Biochemist: The target is a BrnT family toxin from Alphaproteobacteria, possibly just one domain of it: MDLEYDEEKRQRTLRERGLNFSDATKVFDSLEIELVDDRFDYGEVRIISFGQIDDRPVAIVWTPRGTHRRRIISMRYVHEREIEARKRALD

The starting nanobody, numbered sequentially along its chain, is: QVQLQESGGGLVQAGGSLRLSCAVSGISVSKISAYWYRQAPGKQRELVAIILIGGKEYYADSAKGRFTISRDNTKNTVYLQMDNLKPEDTAVYYCNAIYRSGSYWGQGTQVTVSS

Modelled complex:
Amino acid sequence: MDLEYDEEKRQRTLRERGLNFSDATKVFDSLEIELVDDRFDYGEVRIISFGQIDDRPVAIVWTPRGTHRRRIISMRYVHEREIEARKRALD
Amino acid sequence: QVQLQESGGGLVQAGGSLRLSCAVSGISVSKISAYWYRQAPGKQRELVAIILIGGKEYYADSAKGRFTISRDNTKNTVYLQMDNLKPEDTAVYYCNAIYRSGSYWGQGTQVTVSS
């Protein structure tokens, strides 16, 4: 898997949130739930994946690029309550 | 090793139906998110449908109301049911599985819709 992202946004997210886009594989390798982000017409499909970094829940918004690239759009810590609420909404 | 094999393509008249299959080996379909893409000659590959881990489905506008993505855990297979086919649906259709950091592709199956 290859990662792709805006370098300026990666640096801002690392500074402001303590999350590095280059660590996205940790979230994907601990995936609990995924949703399609259909809040807007982005001109591309966007996926919200929920997993963990060092036992802390994290959400990634990303989109597939090419055959094996993933463009990381944002990363944010989340509360376990949000993950559980979203799991129930899928029922 | 995770492997995907598409089948079920062929020649069909406009208005007809086909069901594409993507047989998955090396991992349970319950653990993946599955994607169908298509690529017509001279065009870029486009997303058709998604079934996410957890079962949520997504369809591109060109597929809504005509195509249905599904999976069968017993046969470890992902399906794309295509109804009311149109000549513009003519393309090679590709199955893609996403598991953790991995992305896996089949070889594609040709769908040709004659008018």
């Amino acid at each position: 898997m290859d990662l792709e992202y805006d370098e300026e946004k990666r640096q801002r997210t690392l500074r402001e949130r303590g999350l590095n886009f280059s660590d996205a594989t940790k979230v994907f390798d601990s995936l609990e739930i995924e949703l399609v982000d259909d809040r807007f017409d982005y001109g591309e499909v966007r996926i919200i994946s929920f997993g963990q970094i060092d036992d802390r829940p994290v959400a990634i918004v990303w989109t597939p690029r090419g055959t094996h690239r993933r463009r990381i759009i944002s990363m944010r810590y989340v509360h376990e309550r949000e993950i559980e609420a979203r799991k129930r909404a899928l029922d | 090793q995770v492997q995907l094999q598409e089948s079920g393509g062929g020649l069909v008249q406009a208005g007809g139906s086909l069901r594409l299959s993507c047989a998955v080996s090396g991992i349970s379909v319950s653990k993946i998110s599955a994607y169908w893409y298509r690529q017509a000659p001279g065009k870029q590959r486009e997303l058709v449908a998604i079934i996410l881990i957890g079962g949520k489905e997504y369809y591109a506008d060109s597929a809504k109301g005509r195509f249905t993505i599904s999976r069968d855990n017993t046969k470890n297979t992902v399906y794309l049911q295509m109804d009311n086919l149109k000549p513009e649906d003519t393309a090679v259709y590709y199955c893609n599985a996403i598991y953790r950091s991995g992305s896996y592709w089949g070889q594609g199956t040709q769908v040709t819709v004659s008018s």

Structural biologist: Every structure and binding outcome here is computed rather than measured.

Biochemist: Is binding likely to be reinforced by mutating the nanobody's tyrosine 35 to arginine and tyrosine 58 to serine?

Structural biologist: No, likely badly undermined. In the starting design, our reference, Tyr35 in CDR1 rests on target Ile47, and Tyr58 in CDR2 covers target Val36 and Val45. The variant has no reliable docked structure. Charged or small polar groups presumably replace those rings poorly on a hydrophobic surface.

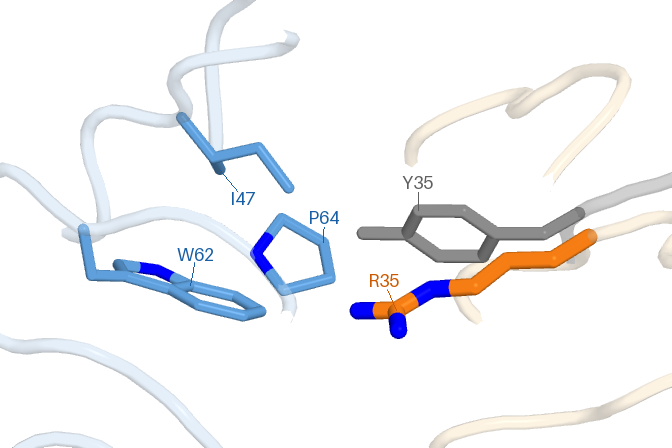
Tyrosine 35 to arginine near target Ile47, Trp62 and Pro64, with the old side chain gray, the new one orange and target residues blue. In every panel, a dashed line is a polar contact in that particular model; the discussion ignores those that don't recur across predictions.

Biochemist: With serine 101 to aspartate and serine 103 to arginine, is the predicted binder stronger or weaker than the reference?

Structural biologist: Much weaker. In CDR3, Ser101 touches target Met1 and hydrogen-bonds to target Asp29, while Ser103 bonds to the backbone of target Thr67. No convincing complex emerges afterward. Aspartate might repel target Asp29, though the arginine could also be responsible.

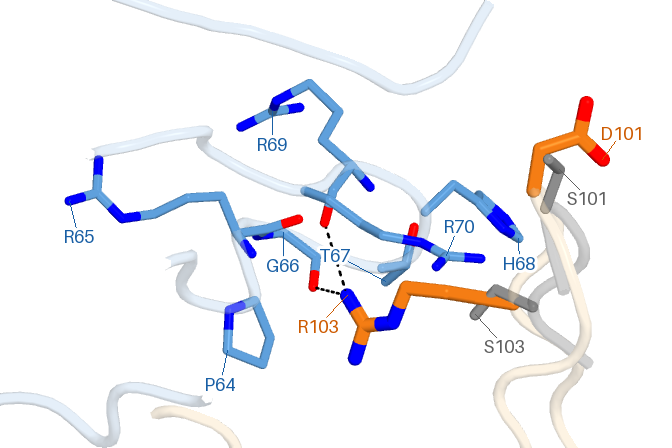
Serine 101 to aspartate and serine 103 to arginine, with target Thr67, His68 and Arg70.

Biochemist: What's the likely effect of isoleucine 53 to threonine plus serine 103 to phenylalanine?

Structural biologist: Likely a large loss in binding. Ile53 in CDR2 leans on target Glu34, whereas threonine finds no lasting partner. Phe103 meets target Met1, His68 and Arg70, but the bond to target Thr67 disappears, as does Gly102's backbone bond to target Arg70. The added packing apparently cannot compensate.

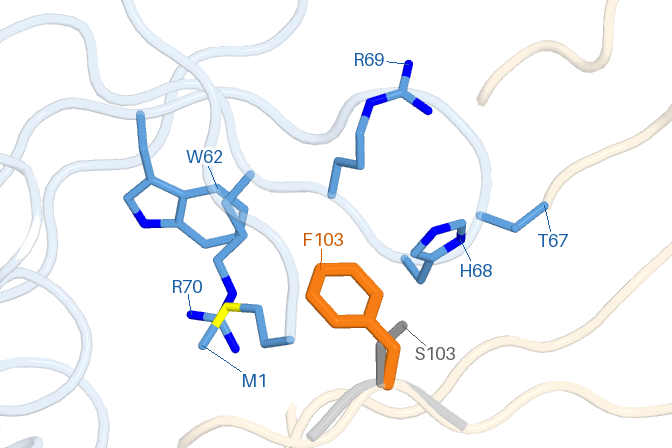
Serine 103 to phenylalanine, with target Met1, Thr67, His68 and Arg70.

Biochemist: Should arginine 100 to alanine and glycine 102 to leucine reinforce the interaction?

Structural biologist: No, they likely undermine it severely. Arg100 lies against target Asp29, and both original residues hydrogen-bond to target Arg70 through their backbones. The variant cannot be placed with confidence. Alanine removes a positive charge beside an acid, which may matter, and leucine could disturb the loop.

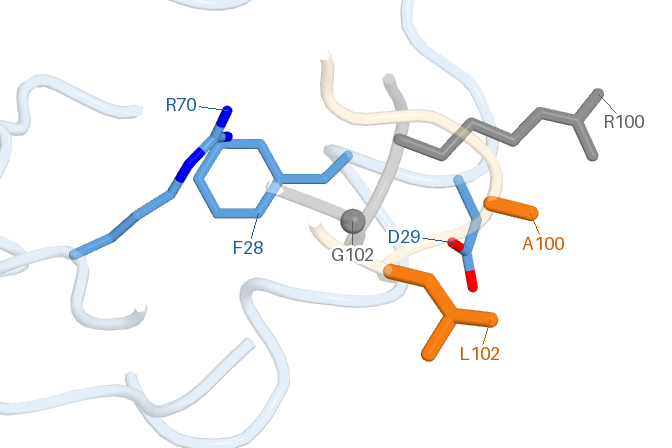
Arginine 100 to alanine and glycine 102 to leucine, with target Phe28, Asp29 and Arg70.

Biochemist: Do serine 101 to asparagine and serine 103 to glutamine give a stronger binder or a weaker one?

Structural biologist: Neither; predicted binding is equivalent. Asn101 keeps target Met1 and trades bonds with target Asp29 for one to the target's Thr25 backbone. Gln103 preserves the bond to target Thr67, touches target His68 and bonds to target Arg70. Arg100 adds a bond to the target's Asp29 backbone. These exchanges seem to balance.

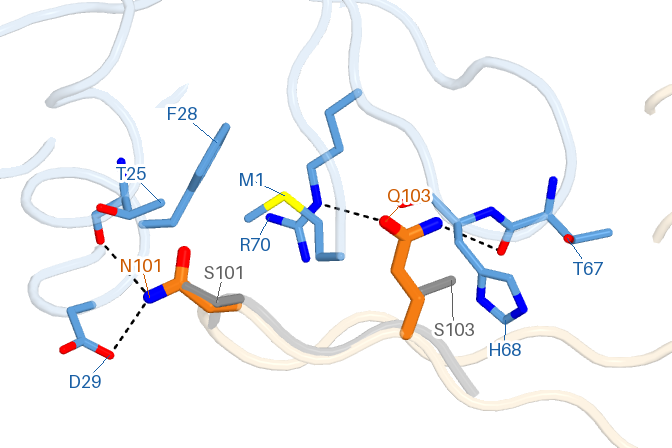
Serine 101 to asparagine and serine 103 to glutamine, with target Thr25, Asp29, Thr67 and Arg70.

Biochemist: What should we expect from leucine 52 to methionine and serine 101 to glycine?

Structural biologist: Likely a steep loss in binding, with no dependable pose. Leu52 in CDR2 fits against target Glu34 and Leu35, and flexible methionine may fill that space less well. Glycine gives up the Ser101 hydroxyl beside target Asp29 and may loosen CDR3.

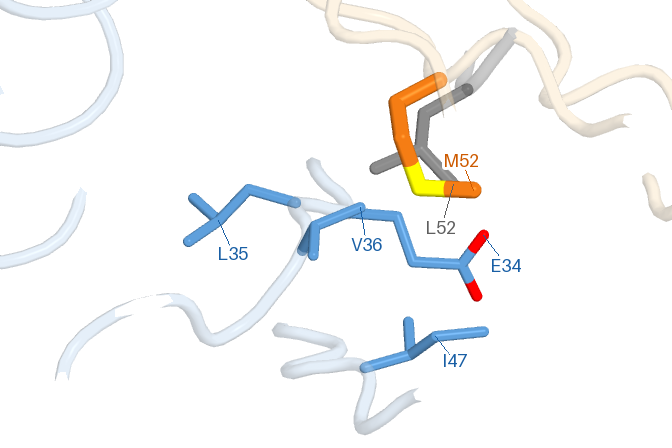
Leucine 52 to methionine, with target Glu34, Leu35, Val36 and Ile47.

Biochemist: Are serine 101 to threonine and glycine 102 to arginine likely to strengthen the interaction?

Structural biologist: No, they likely leave it as is. Thr101 contacts target Met1 and Thr25 without bonding to target Asp29, while Arg100 gains a bond to that aspartate's backbone. Arg102 only grazes target Arg70, so glycine's backbone bond there appears dispensable.

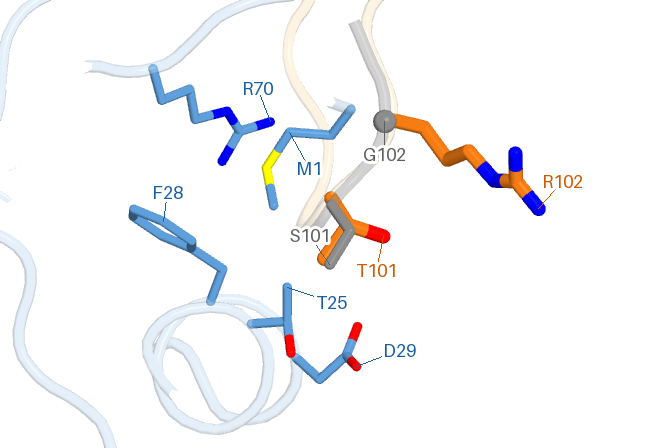
Serine 101 to threonine and glycine 102 to arginine, with target Met1, Thr25, Asp29 and Arg70.

Biochemist: Is the variant with isoleucine 53 to phenylalanine and serine 101 to valine stronger or weaker?

Structural biologist: Neither, by prediction. Phe53 spreads over target Leu31, Glu32 and Ile33 instead of Glu34. Val101 sits against target Met1 and Thr25, abandoning the hydrogen bonds to target Asp29. Both mutations could be neutral, or a gain could mask a loss.

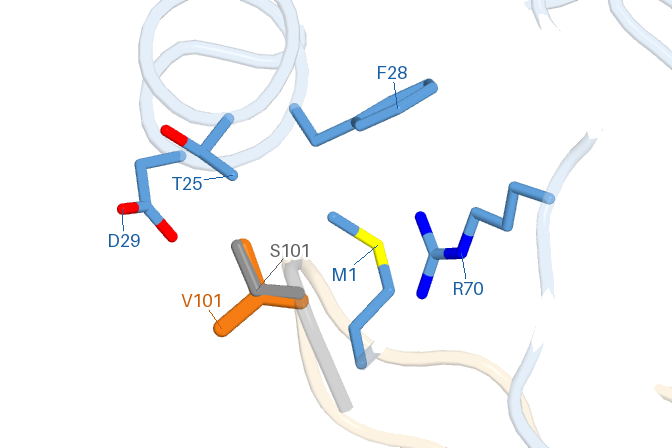
Serine 101 to valine, with target Met1, Thr25 and Asp29.

Biochemist: What's the likely effect of leucine 52 to tyrosine and arginine 100 to leucine?

Structural biologist: Likely a major loss; the modelled docking becomes uncertain. Tyrosine may be too bulky for Leu52's place against target Glu34 and Leu35, and the positive charge by target Asp29 is gone again. Either could explain it.

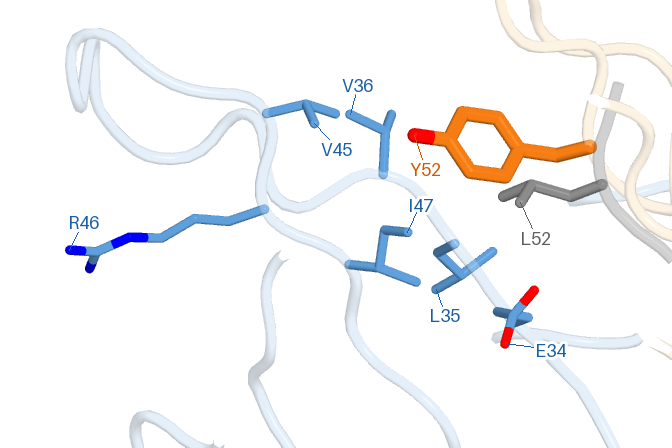
Leucine 52 to tyrosine, with target Glu34, Leu35, Val36 and Ile47.

Biochemist: Is the interaction likely to be reinforced by glycine 54 to threonine and isoleucine 98 to methionine?

Structural biologist: Yes, likely reinforced, and this becomes the reference. Gly54 has no stable contact, but threonine nestles against target Ile33, Glu34 and Leu90 and hydrogen-bonds to the Glu34 backbone. In CDR3, Ile98 merely brushes target Arg70, whereas methionine reaches target Trp62. Leu52 also picks up target Ile47, and Arg100 bonds to the target's Asp29 backbone. Threonine's branched, hydroxyl-bearing side chain plausibly suits this partly polar strand, though the credit cannot be divided.

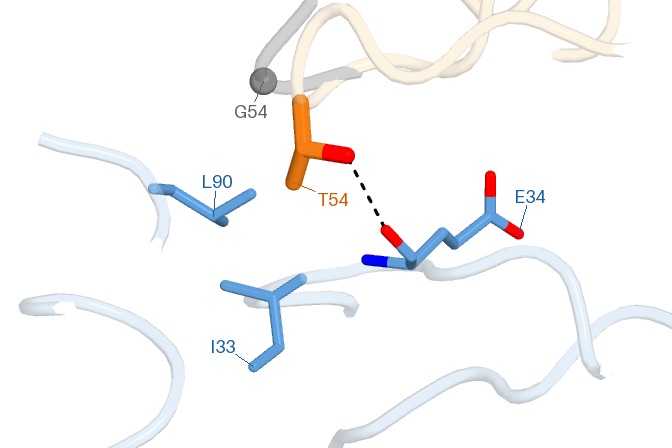
Glycine 54 to threonine, with target Ile33, Glu34 and Leu90.

Biochemist: Do serine 33 to tryptophan and serine 103 to glutamine make it stronger or weaker?

Structural biologist: Far weaker in the prediction. Ser33 in CDR1 hydrogen-bonds to target Glu34 and Ser103 to target Thr67's backbone; the variant yields no trustworthy arrangement. Gln103 is tolerated in an earlier variant, so I suspect tryptophan crowds the serine's site.

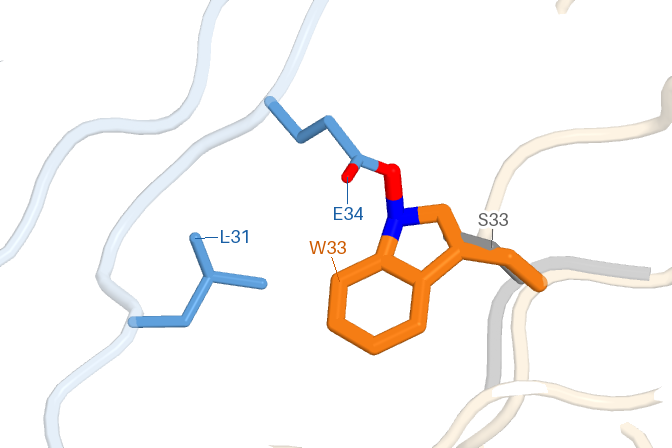
Serine 33 to tryptophan, with target Leu31 and Glu34.

Biochemist: What would lysine 56 to leucine and methionine 98 to tyrosine do?

Structural biologist: Likely reduce binding. In CDR2, Leu56 retains lysine's contact with target Leu90 and adds target Leu35. Tyr98 keeps target Trp62 and adds target Arg70. However, Tyr35 loses target Ile47, so perhaps the new ring displaces more useful packing.

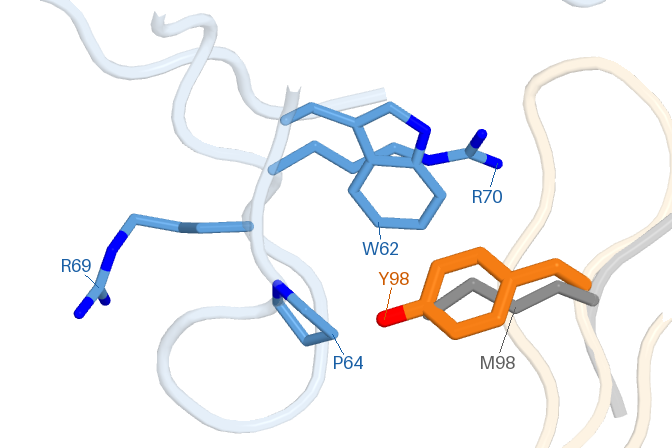
Methionine 98 to tyrosine, with target Trp62, Pro64 and Arg70.

Biochemist: Should isoleucine 53 to phenylalanine with glycine 102 to aspartate reinforce binding?

Structural biologist: Yes, it is likely reinforced, giving a new reference. Ile53 now touches only target Leu31, while phenylalanine extends from Leu31 through Glu34. Asp102 loses the backbone bond and scarcely meets target Arg70. Arg45's bond to target Gly66's backbone and Leu52's contact with target Val36 also go. The ring's broad coverage may outweigh those losses, although Phe53 brings no net gain alongside Val101 in the earlier background.

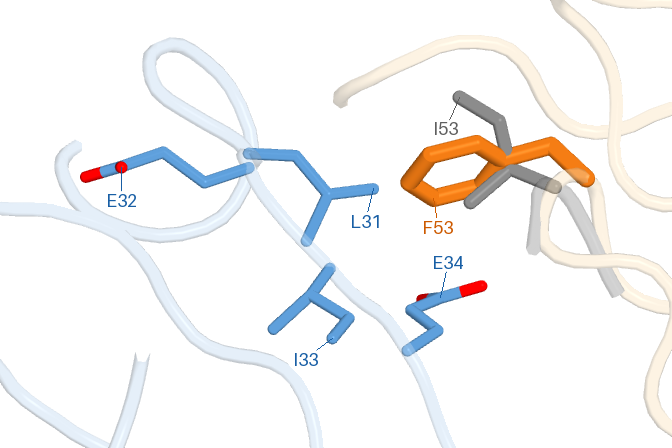
Isoleucine 53 to phenylalanine, with target Leu31, Glu32, Ile33 and Glu34.

Biochemist: With isoleucine 50 to valine and lysine 56 to valine, is it stronger or weaker?

Structural biologist: Predicted stronger, so both mutations carry forward. Shortening CDR2's Ile50 removes its contact with target Val45. Val56 leaves lysine's partners, target Leu35 and Leu90, for target Val36, a reasonable hydrophobic match. Yet framework Asp61 comes near target Asp41, pairing like charges. The contacts don't readily explain this gain.

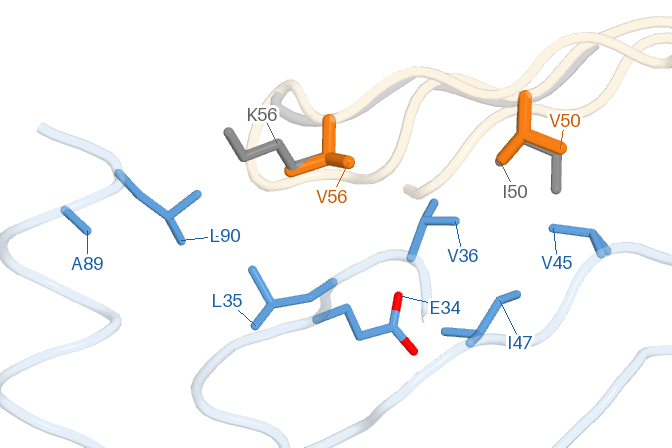
Lysine 56 to valine and isoleucine 50 to valine, with target Leu35, Val36, Val45 and Leu90.

Biochemist: What's the likely effect of serine 101 to aspartate and serine 103 to proline?

Structural biologist: Likely a large loss, leaving no credible binding mode. The serines bond to target Asp29 and Thr67. Aspartate again puts acid beside acid, while proline restricts the backbone and cannot donate a hydrogen bond. Both are plausible causes.

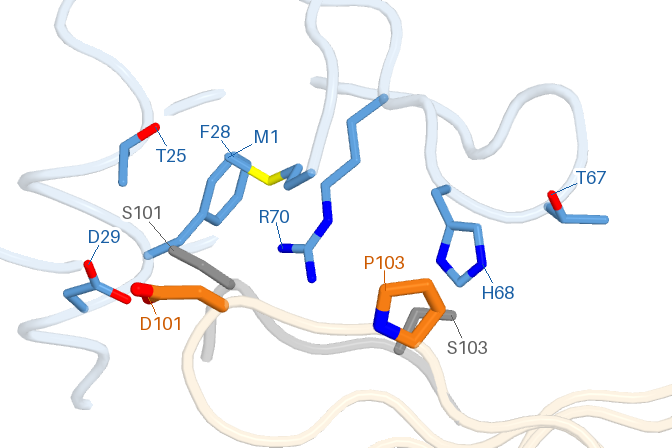
Serine 101 to aspartate and serine 103 to proline, overlaid on the reference pose, with target Asp29, Thr67 and Arg70.

Biochemist: Are phenylalanine 53 to leucine and arginine 100 to valine likely to reinforce the interaction?

Structural biologist: No, likely to undermine it greatly. Leu53 only skims target Leu31 and Glu34, losing the ring's coverage. Val100 still touches target Asp29 and keeps its backbone bond to target Arg70, but lacks arginine's charge and its bond to the Asp29 backbone. Both sites probably suffer.

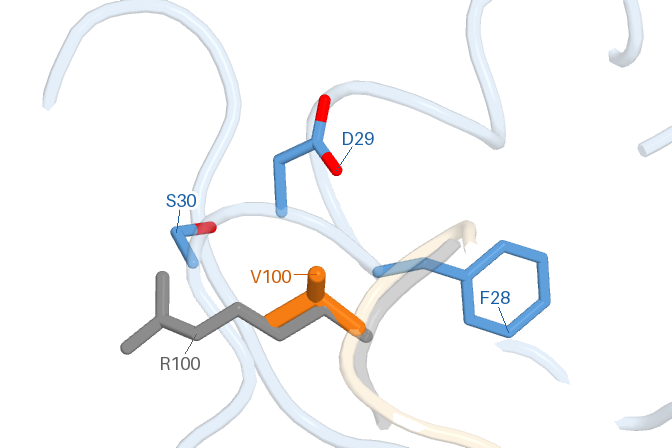
Arginine 100 to valine, with target Phe28, Asp29 and Ser30.

Biochemist: Do methionine 98 to glutamine and aspartate 102 to serine give a stronger binder or a weaker one?

Structural biologist: Neither; modelled binding is about equal. Gln98 exchanges packing against target Trp62 for a hydrogen bond to target Arg70. Ser102, like aspartate, hardly reaches that arginine, suggesting the negative charge matters little.

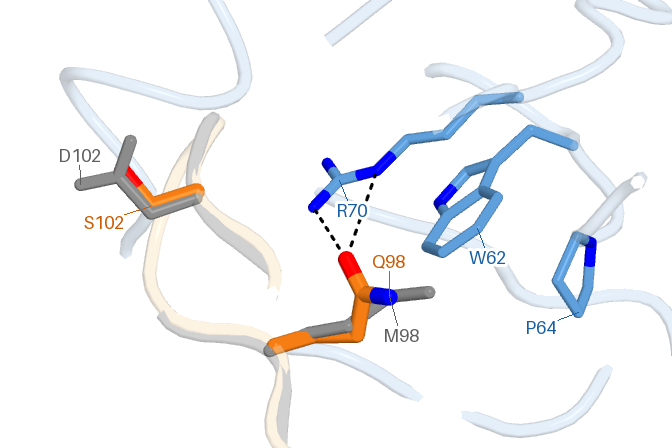
Methionine 98 to glutamine and aspartate 102 to serine, with target Trp62, Pro64 and Arg70.

Biochemist: What should glutamate 57 to leucine and methionine 98 to glycine do?

Structural biologist: Likely make no real change to binding. Position 57 in CDR2 just brushes target Val36 either way. Glycine forfeits the contact with target Trp62, hinting that Thr54 supplies more of the earlier gain than Met98.

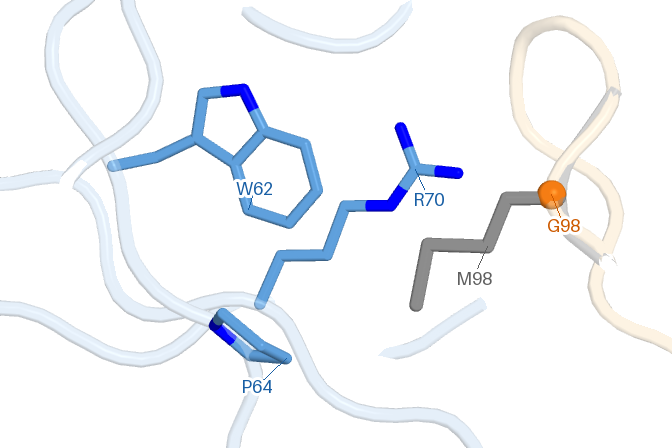
Methionine 98 to glycine, with target Trp62, Pro64 and Arg70.

Biochemist: Which design is best overall?

Structural biologist: The one carrying Val50, Phe53, Thr54, Val56, Met98 and Asp102. It has a confidently modelled interface and is predicted to bind far better than the start: QVQLQESGGGLVQAGGSLRLSCAVSGISVSKISAYWYRQAPGKQRELVAVILFTGVEYYADSAKGRFTISRDNTKNTVYLQMDNLKPEDTAVYYCNAMYRSDSYWGQGTQVTVSS

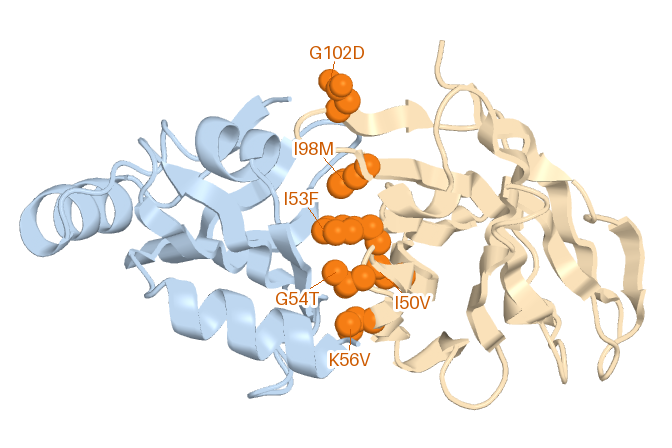
The final complex, with the target pale blue, the nanobody pale orange and side chains differing from the start as orange spheres.

Biochemist: So what does this target want from a binder?

Structural biologist: The predictions favor close packing along its strands. On the nanobody, that means aromatic Phe53 over target Leu31 through Glu34, Thr54 bonding to target Glu34's backbone, and small Ser33 bonding to that glutamate. Tyr35, Leu52, Val56 and Tyr58 cover the hydrophobic surface of target Leu35, Val36, Val45 and Ile47.

In CDR3, they favor Arg100 beside target Asp29, a compact neutral side chain at 101, and serine or glutamine at 103 to bond with target Thr67's backbone. Positions 57, 98 and 102 look more permissive.

They argue against replacing Leu52, Arg100 or the two tyrosines, and against tryptophan at 33, tyrosine at 98, and aspartate or glycine at 101. Because every mutation comes paired with another, each single-position preference remains an inference.